# Minibinder design against a Chlamydiota universal stress protein

The target was a universal stress protein from Chlamydiota, possibly a single domain of it.

Target sequence: MYQTILVALDLVKTETCPVLKKARELQKLTGGKIHLIHVVEQFYTYDTPPYPFDLNEIQDQVIEAAEEKLGKVAEEFNVPESRRYVPVGSAKERILEAAQEIKADLIVVGSHSRQGISYLILGSTANGVLHGATCDVLAVRAQ

Starting binder: GRRVFPVDDPDAVFFFPREERVRAILRFLRERGLLAADPDGRSPEERLLAVAERVGGYVPIVPDLSEEAVEAARARAAQ

A model of the two together, with the target as the first chain:
């Protein structure tokens, strides 16, 4: 049960590891392997002339920064580089593609509660993963 | 428009298993003491399946994945 666990992380802050901490607690029970993914949203457009800089170069810098942040989180949880992914595109689509590629049997996603009440609210990424996944999904409050 | 799942514990996590896996996951969690007993006489399985019909075929499961509960479950499995 749950031998290949894909954890989708939002790297806005280094304190966003509660998703990974819960995935690790489940991994302790199953003996599975944790894979980490962070999707860099594509933001450039070809109809924005005449800037003195290359938008592809800016996106490469964003990717490099994301890889560095992911690396720090991954090292804390002993996830090797071969199990870390920083693709570019739509978060839902890239998470689902990665899950199929690695044959994940669990996807772990973050969720939010905005009202401080006893409700779990699924965001657009988590809902998209639930609609497209062929495996089980774990939603964790990311705070 | 967003899906909302009532839960008493703000630190709770939700599994969304495929329907065919629900019994296997509930057994896995129950054997490890990671599901609370239901005082109204219905099993945790019956309650979760009733919720699944309301949320369109997903069965939300709320296990105790606290560090303390997981460590206790691992210790019991080792005896």
């Amino acid at each position: 049960m749950y031998q290949t666990i894909l954890v989708a992380l939002d790297l806005v802050k280094t304190e966003t590891c509660p998703v990974l901490k819960k995935a690790r607690e489940l991994q302790k029970l199953t003996g599975g392997k944790i894979h980490l993914i962070h999707v860099v949203e594509q933001f450039y457009t070809y109809d924005t002339p005449p800037y003195p800089f290359d938008l592809n170069e800016i996106q490469d810098q964003v990717i490099e920064a994301a890889e560095e942040k992911l690396g720090k989180v991954a090292e804390e949880f002993n996830v090797p580089e071969s199990r870390r992914y920083v693709p570019v595109g739509s978060a839902k689509e890239r998470i689902l593609e990665a899950a199929q590629e690695i044959k994940a049997d669990l996807i772990v996603v973050g969720s939010h509660s905005r009202q401080g009440i006893s409700y779990l609210i699924l965001g657009s990424t988590a809902n998209g993963v639930l609609h497209g996944a062929t495996c089980d999904v774990l939603a964790v409050r990311a705070q | 428009g967003r899906r909302v799942f009532p839960v008493d514990d703000p630190d709770a996590v939700f599994f969304f298993p495929r329907e065919e896996r629900v019994r296997a996951i509930l057994r896995f969690l129950r054997e490890r003491g990671l599901l609370a007993a239901d005082p109204d006489g219905r099993s945790p399985e019956e309650r979760l399946l009733a919720v699944a019909e309301r949320v369109g075929g997903y069965v939300p499961i709320v296990p105790d994945l606290s560090e303390e509960a997981v460590e206790a479950a691992r210790a019991r499995a080792a005896q």

All structures and outcomes here are computational predictions, and none has been checked by experiment.

## 1. P10V + R21F + E67K

In the starting binder, the first parent sequence, Pro10 grazed the target's Arg141, helical Arg21 formed a salt bridge with its Asp136, and Glu67 lay against its like-charged Glu25. This candidate was a far poorer predicted binder and had no reliable pose. Losing the salt bridge may have outweighed any relief of repulsion at position 67.

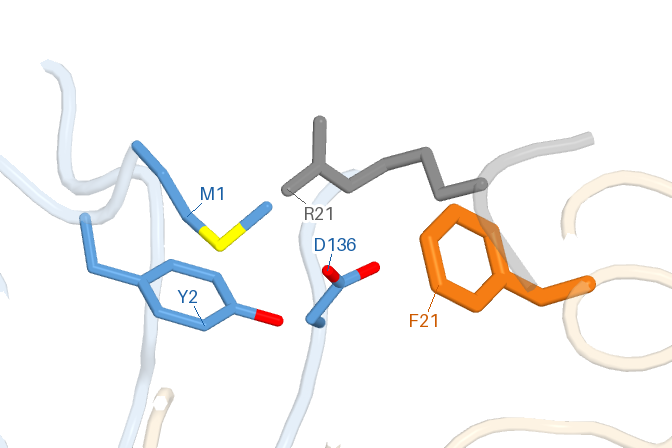
R21F overlaid on the parent pose near target Met1, Tyr2 and Asp136, with the old side chain gray, the new one orange and target residues blue. In every panel, a dashed line is a polar contact in that particular model; the text follows the consensus of the predictions, so the two can differ.

## 2. R3E + F14D

Binder Arg3 made a backbone hydrogen bond with target Leu122. Phe14, in the binder's first strand, rested on target Leu120 and paired backbones with Ala139. The mutations were predicted to be very harmful, leaving the binding mode uncertain. Aspartate forms strands poorly and would put a charge against a leucine, making F14D the likelier cause.

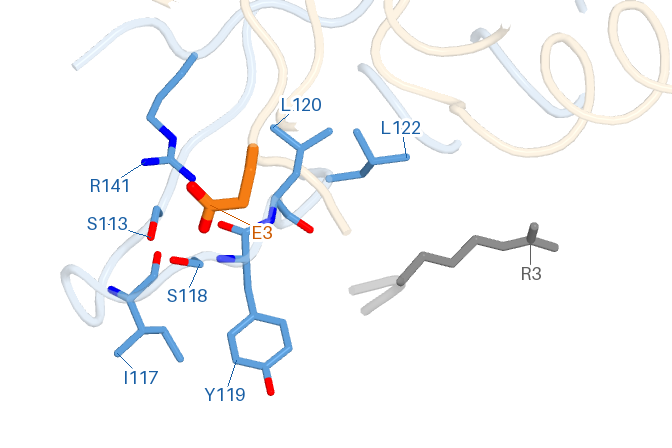
R3E overlaid on the parent pose near target Tyr119, Leu120 and Leu122.

## 3. D11R + R18D

Binder loop residue Asp11 brushed target Lys22, while strand residue Arg18 contacted Thr134 and hydrogen-bonded to Ala133 and Asp136. The exchange was predicted to be harmless but no improvement, and was not kept. The pose shifted: Asp18 had no stable partner and the binder's N-terminal contacts weakened, but Arg11 bonded to the target's Arg141 backbone, despite lying near like-charged Lys22. Gains and losses may have cancelled.

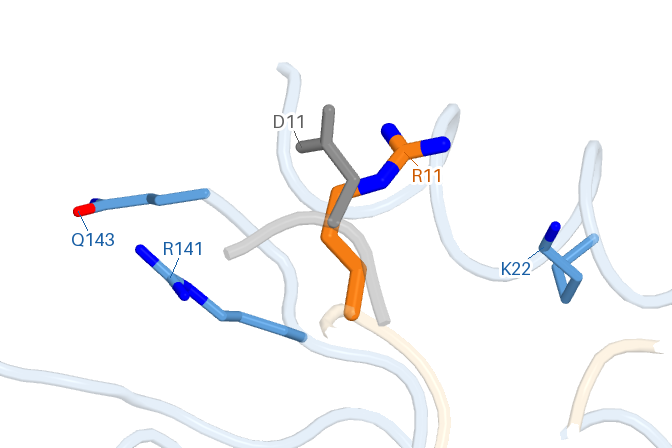
D11R with target Lys22, Arg141 and Gln143.

## 4. R21Q + V70I

Binder Arg21 paired with target Asp136, and Val70, in the third helix, nestled against the target helix at Glu25, Lys28 and Leu29. The calculation strongly disfavored this candidate and could not place it with confidence. Neutral glutamine cannot form a salt bridge, though crowding by the larger isoleucine was also possible.

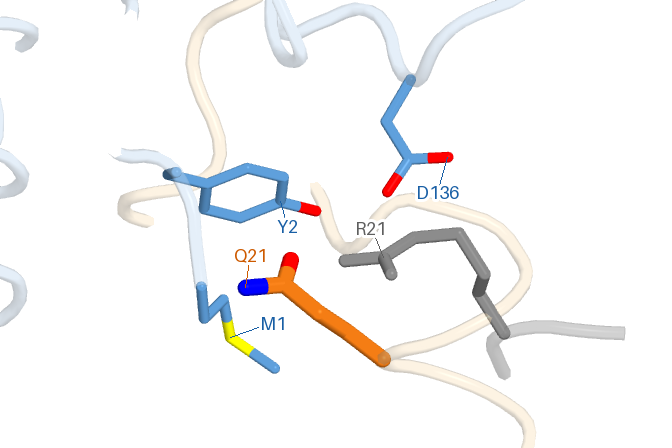
R21Q overlaid on the parent pose near target Met1, Tyr2 and Asp136.

## 5. F16H + R21Q + A24S

Binder Phe16 covered target Leu130, Val137 and Ala139 and paired backbones with Val137. Arg21 held the Asp136 salt bridge, and Ala24 skimmed target Met1. Predicted affinity was much lower, with no dependable pose. Histidine is probably too polar for that hydrophobic patch, and Arg21 had again been removed, although never on its own.

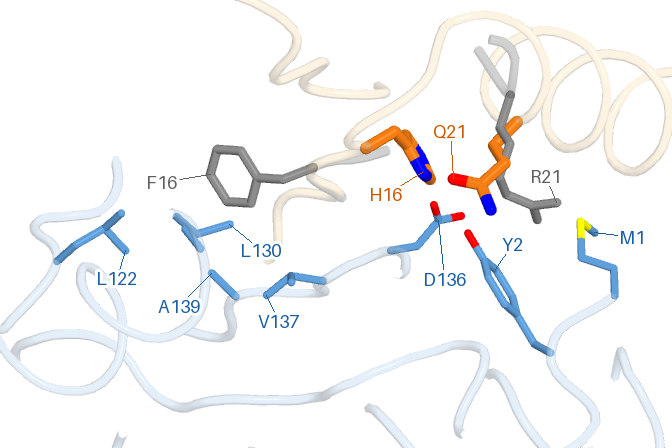
F16H and R21Q with target residues including Leu130, Asp136, Val137 and Ala139.

## 6. P6F + F14P + V51R

Binder Pro6 lightly met target Ser118 and Tyr119, Phe14 engaged Leu120 and Ala139, and Val51 made no lasting target contact. The combination was computed to be highly unfavorable, and no clear complex emerged. Proline lacks a backbone NH, so at position 14 it could have disrupted strand pairing as well as removing the ring.

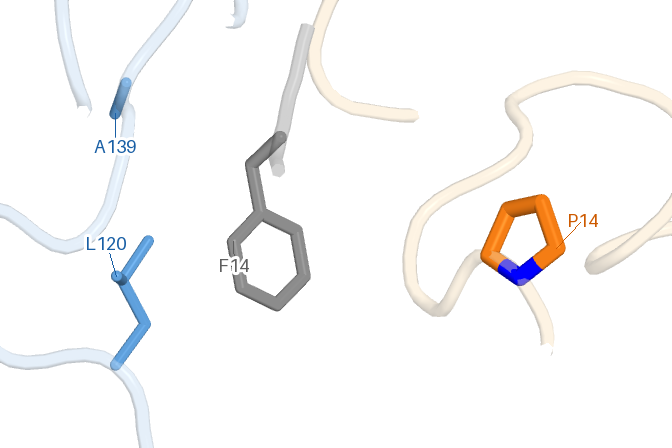
F14P overlaid on the parent pose near target Leu120 and Ala139.

## 7. F5R + F15L

Phe5, in the binder's N-terminal loop, lay on target Leu120 and Leu122, with a backbone bond to Leu120. Strand residue Phe15 sat among target Tyr2, Leu26, Leu106 and Leu138. This candidate was a far better predicted binder and became the parent sequence.

Arg5 left the interface, and binder residues 2 to 4 lost contacts, while Val7 and Asp9 gained backbone hydrogen bonds to target Arg141. Leu15 kept Tyr2 and Leu138, and binder Leu65 now reached target Leu26. A smaller residue at 15 may have let the binder settle better, or the rearranged loop may have been responsible.

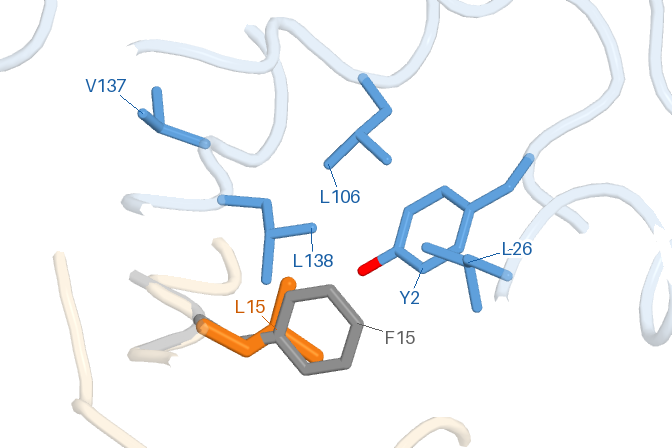
F15L with target Tyr2, Leu26, Leu106 and Leu138.

## 8. R18M + R47V + L65W

Binder Arg18 contacted target Thr134 and Cys135 and hydrogen-bonded to Ala133 and Asp136; Arg47 had no regular target partner. Loop residue Leu65 lay on target Leu26 and Leu138, its backbone bonded to Lys22. The calculation heavily disfavored these mutations. Met18 lost the Ala133 bond. Trp65 spread along the target helix from Lys22 to Leu29, giving up Leu138 and the Lys22 bond, while binder Phe28 and Leu34 lost target Leu29. The bulky ring probably displaced its neighbours.

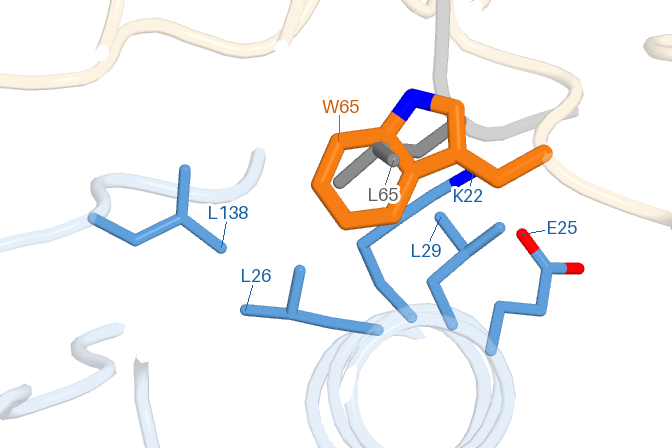
L65W with target Lys22, Glu25, Leu26, Leu29 and Leu138.

## 9. V7R + V13P + I25F

Binder Val7 touched target Tyr119 and bonded to Arg141, Val13 fitted against Lys22, Leu138 and Val140, and helical Ile25 met Met1 and Tyr2. Predicted affinity was far lower, and the pose was unresolved. Proline just ahead of the pairing strand could have distorted it, and phenylalanine may have been too large at 25.

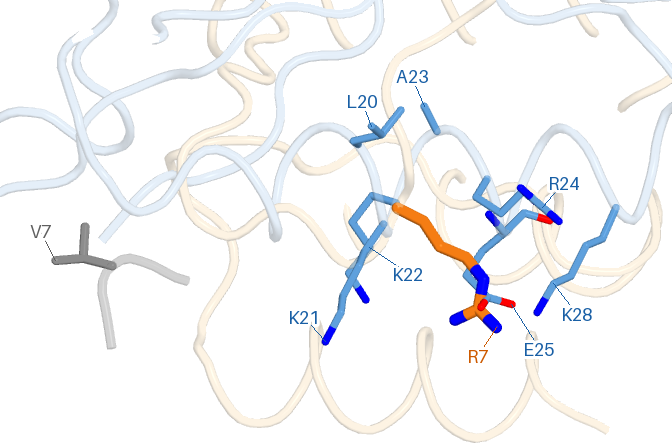
V7R overlaid on the parent pose near target Lys21, Lys22, Arg24 and Glu25.

## 10. A24E + L35R + Y58H

Binder Ala24 only grazed target Met1, and Leu35 had no steady partner. Tyr58, in the second strand, lay on target Leu130 and Val137 and bonded to the Ala133 and Cys135 backbones. The set was predicted to be helpful and was carried forward.

His58 bonded to the target's Leu130 and Cys135 backbones and rested on Leu130 and Ala133. Glu24 leaned on Met1, binder Phe28 gained target Thr30, and Arg35 remained uninvolved. A compact polar ring may suit that exposed backbone, but glutamate's longer reach could also have contributed.

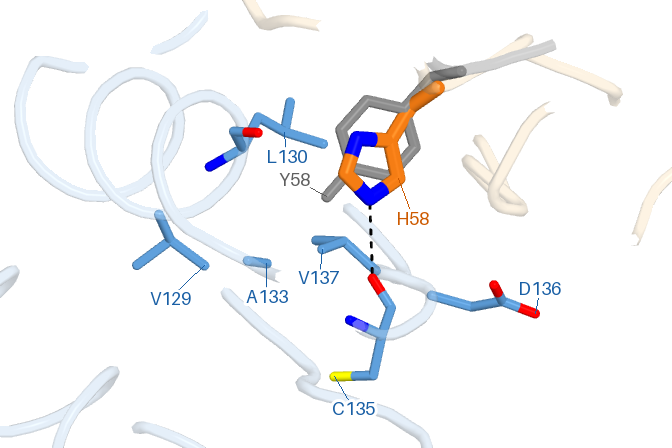
Y58H with target Leu130, Ala133, Cys135 and Val137.

## 11. V7A + D9H + V70S

Binder Val7 and Asp9 bonded through their backbones to target Arg141, and Val70 sat against Glu25, Lys28 and Leu29. This candidate was a poorer predicted binder. Both Arg141 bonds survived, Ala7 met target Tyr119, and binder Arg74 gained a salt bridge with target Glu25. However, Ser70 scarcely reached the target helix, and binder Leu65 lost target Leu138. Looser nonpolar packing was a plausible cause.

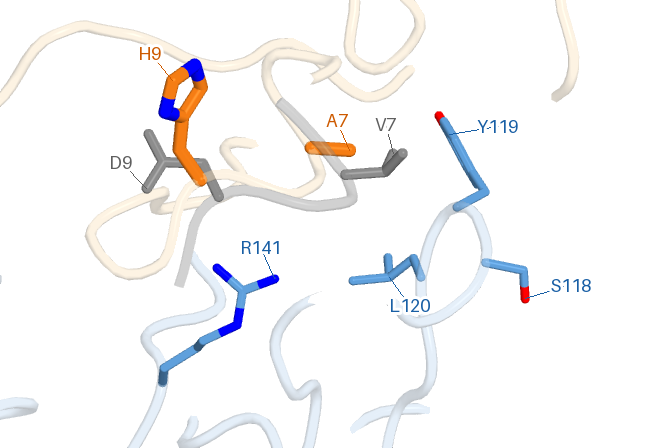
V7A and D9H with target Ser118, Tyr119, Leu120 and Arg141.

## 12. F28Y + V51I + A73S

Phe28, in the binder's first helix, covered target Met1, Leu29 and Thr30. Val51 had no stable target contact, and Ala73 brushed Leu29. Predicted affinity was essentially unchanged, so the parent sequence stayed. Tyr28 kept Met1 and Thr30 and bonded to the Leu29 backbone, while Ile51 and Ser73 behaved like their predecessors. The new bond may have offset packing lost by binder Ile25, Leu65 and Val70.

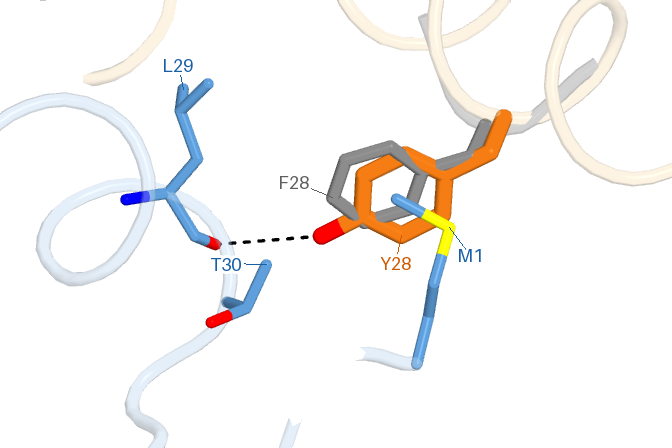
F28Y with target Met1, Leu29 and Thr30.

## 13. L15I + I25F + L34Q

Binder Leu15 contacted target Tyr2 and Leu138, Ile25 met Met1 and Tyr2, and loop residue Leu34 lay on Leu29. The mutations were computed to be strongly unfavorable. Ile15 took up target Leu130 and the Val137 backbone, normally partners of binder Phe16, which suggested that the strand had slipped out of register. Phe25 kept its partners, but Gln34 nearly lost Leu29, and binder Leu65 let go of target Lys22 and Leu138.

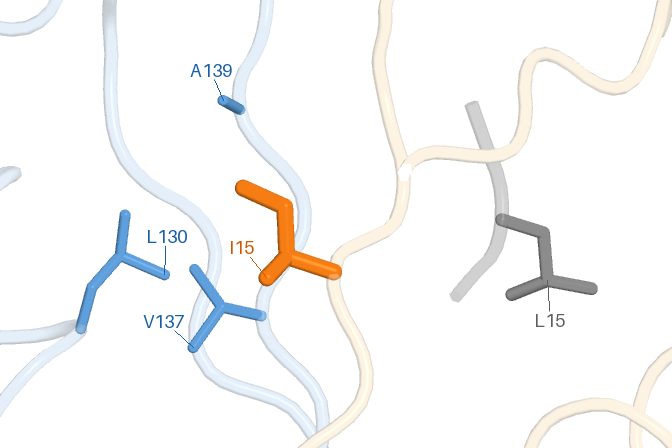
L15I with target Leu130, Val137 and Ala139, the old binder overlaid on the new pose.

## 14. V7L + P17N + F28I

Binder Val7 bonded to target Arg141, strand residue Pro17 skimmed Asp136, and Phe28 spanned Met1, Leu29 and Thr30. The changes were predicted to be severely harmful, with no trustworthy pose. Isoleucine may have been too short to replace the ring, and asparagine is a weak strand former.

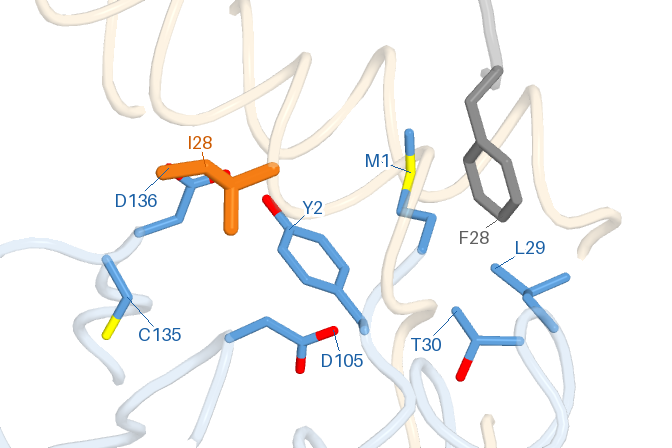
F28I overlaid on the parent pose near target Met1, Leu29 and Thr30.

## 15. V7R + P17V + A37V

Binder Val7 held its backbone bond to target Arg141, Pro17 hardly met Asp136, and Ala37 made no persistent target contact. The calculation favored this candidate, which became the parent sequence.

Arg7 kept the bond and added target Tyr119, Val17 packed against Asp136, and Val37 remained without a partner. Binder Arg21 lost packing on Asp136 but kept its salt bridge, and His58 lost its bond to target Leu130. Valine in place of proline plausibly steadied the strand. V7R had also appeared in candidate 9, whose predicted loss therefore more likely involved V13P or I25F.

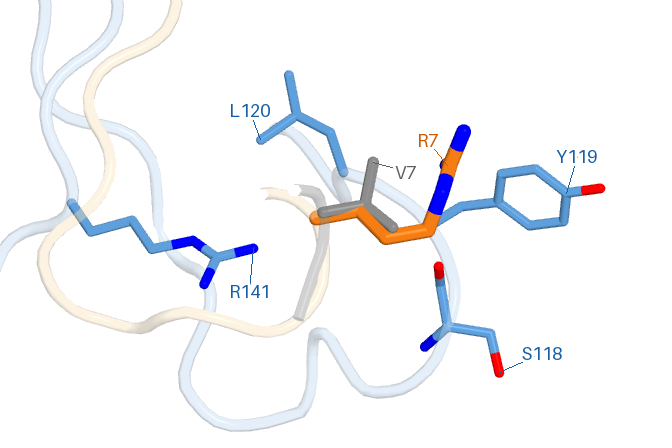
V7R with target Ser118, Tyr119, Leu120 and Arg141.

## 16. R7F + V13T + E53D

Binder Arg7 engaged target Tyr119 and Arg141, Val13 touched Lys22, Leu138 and Val140, and Glu53 grazed Tyr119. Predicted affinity was lower. Phe7 kept only the Arg141 bond, Asp53 lost contact, and Thr13 no longer packed on Val140. Threonine has valine's shape, but its hydroxyl may have suited this largely nonpolar spot less well.

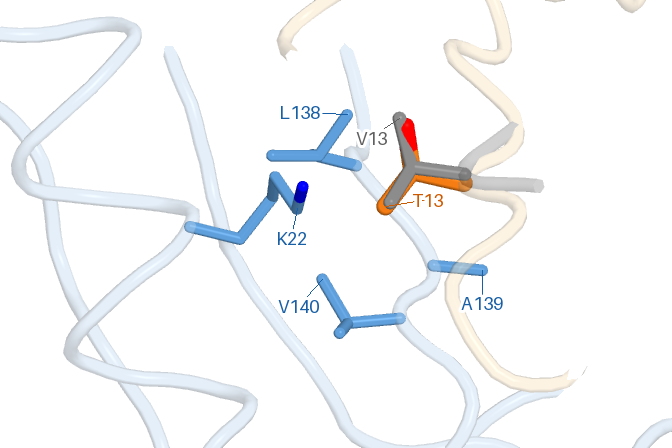
V13T with target Lys22, Leu138, Ala139 and Val140.

## 17. F14L + L15D

Binder Phe14 lay on target Leu120 and paired with Ala139, while Leu15 faced Tyr2 and Leu138. This was a much poorer predicted binder, lacking a well-defined pose. Burying aspartate among hydrophobic residues was the most likely problem, so the effect of F14L remained unclear.

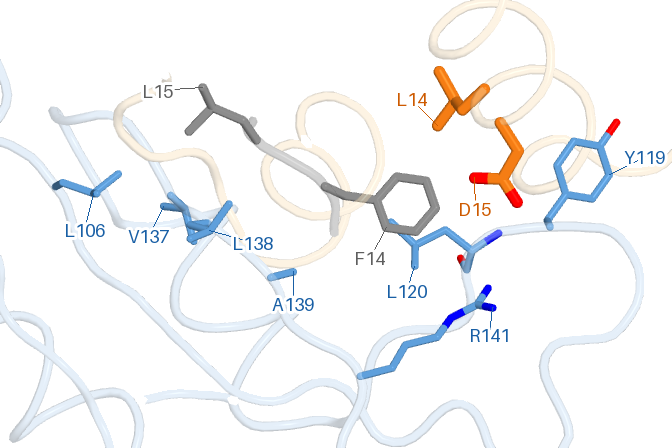
F14L and L15D overlaid on the parent pose near target Leu106, Leu120, Leu138 and Ala139.

## 18. L15F + R18E + E67D

Binder Leu15 touched target Tyr2 and Leu138, Arg18 lay on Thr134 and Cys135 with a backbone bond to Asp136, and Glu67 sat near Glu25. The calculation strongly disfavored the combination. Phe15 regained target Leu26 and Leu106, but binder Leu65 lost Leu26, and binder Phe28 and Leu34 lost Leu29. Glu18 kept only its backbone bond, and Asp67 still faced a like charge. The ring may have wedged the binder away from the target helix, consistent with candidate 7, though R18E could share the blame.

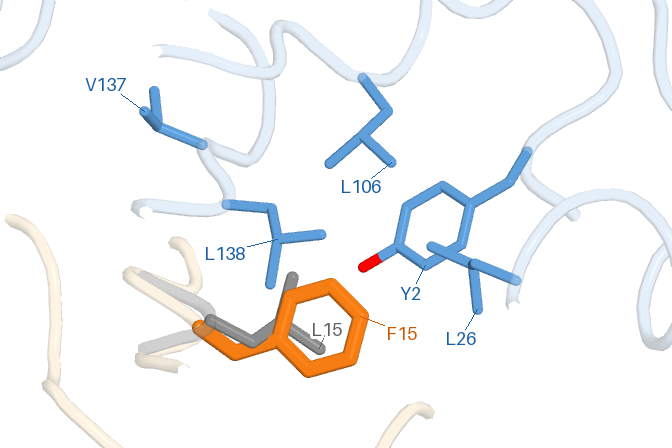
L15F with target Tyr2, Leu26, Leu106 and Leu138.

## The best design and what the target wants

Candidate 15 was the best overall, with a confidently modelled interface and much higher predicted affinity than the start. It carried F5R + V7R + F15L + P17V + A24E + L35R + A37V + Y58H.

Final binder: GRRVRPRDDPDAVFLFVREERVREILRFLRERGLRAVDPDGRSPEERLLAVAERVGGHVPIVPDLSEEAVEAARARAAQ

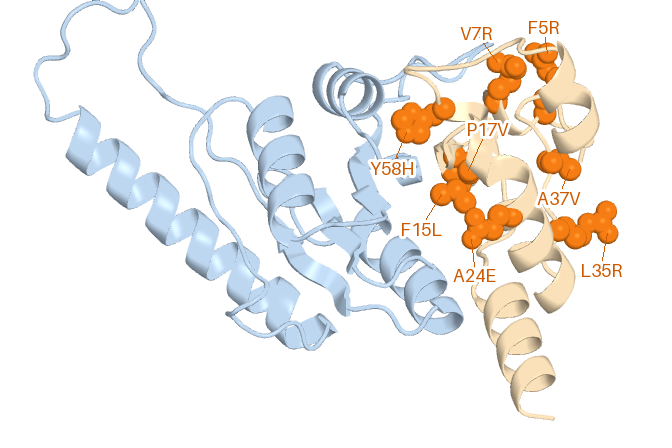
The final complex, with the target pale blue, the binder pale orange and side chains that differ from the start as orange spheres.

Since no mutation was made alone, preferences at individual positions are inferences. Above all, the predictions favored a binder strand paired with the target's Val137 to Ala139. It carried valine at 13, phenylalanines at 14 and 16 over the target's Leu120 and Leu130, leucine at 15 against Tyr2 and Leu138, and valine at 17.

Around that strand, they favored binder Arg21 opposite target Asp136, a small polar ring at 58 beside the Cys135 backbone, and backbone bonds from positions 7 and 9 to target Arg141. The target's N-terminus and its helix from Lys22 to Thr30 were best served by an aromatic ring at 28 and medium-sized aliphatic residues at 25, 34, 65 and 70. The starting binder's contacts with target Ile121 and Leu122 appeared dispensable.

The predictions argued against proline, aspartate or other polar residues at binder positions 13 to 16, larger rings at 15, 25 or 65, and removal of the positive charge at 21.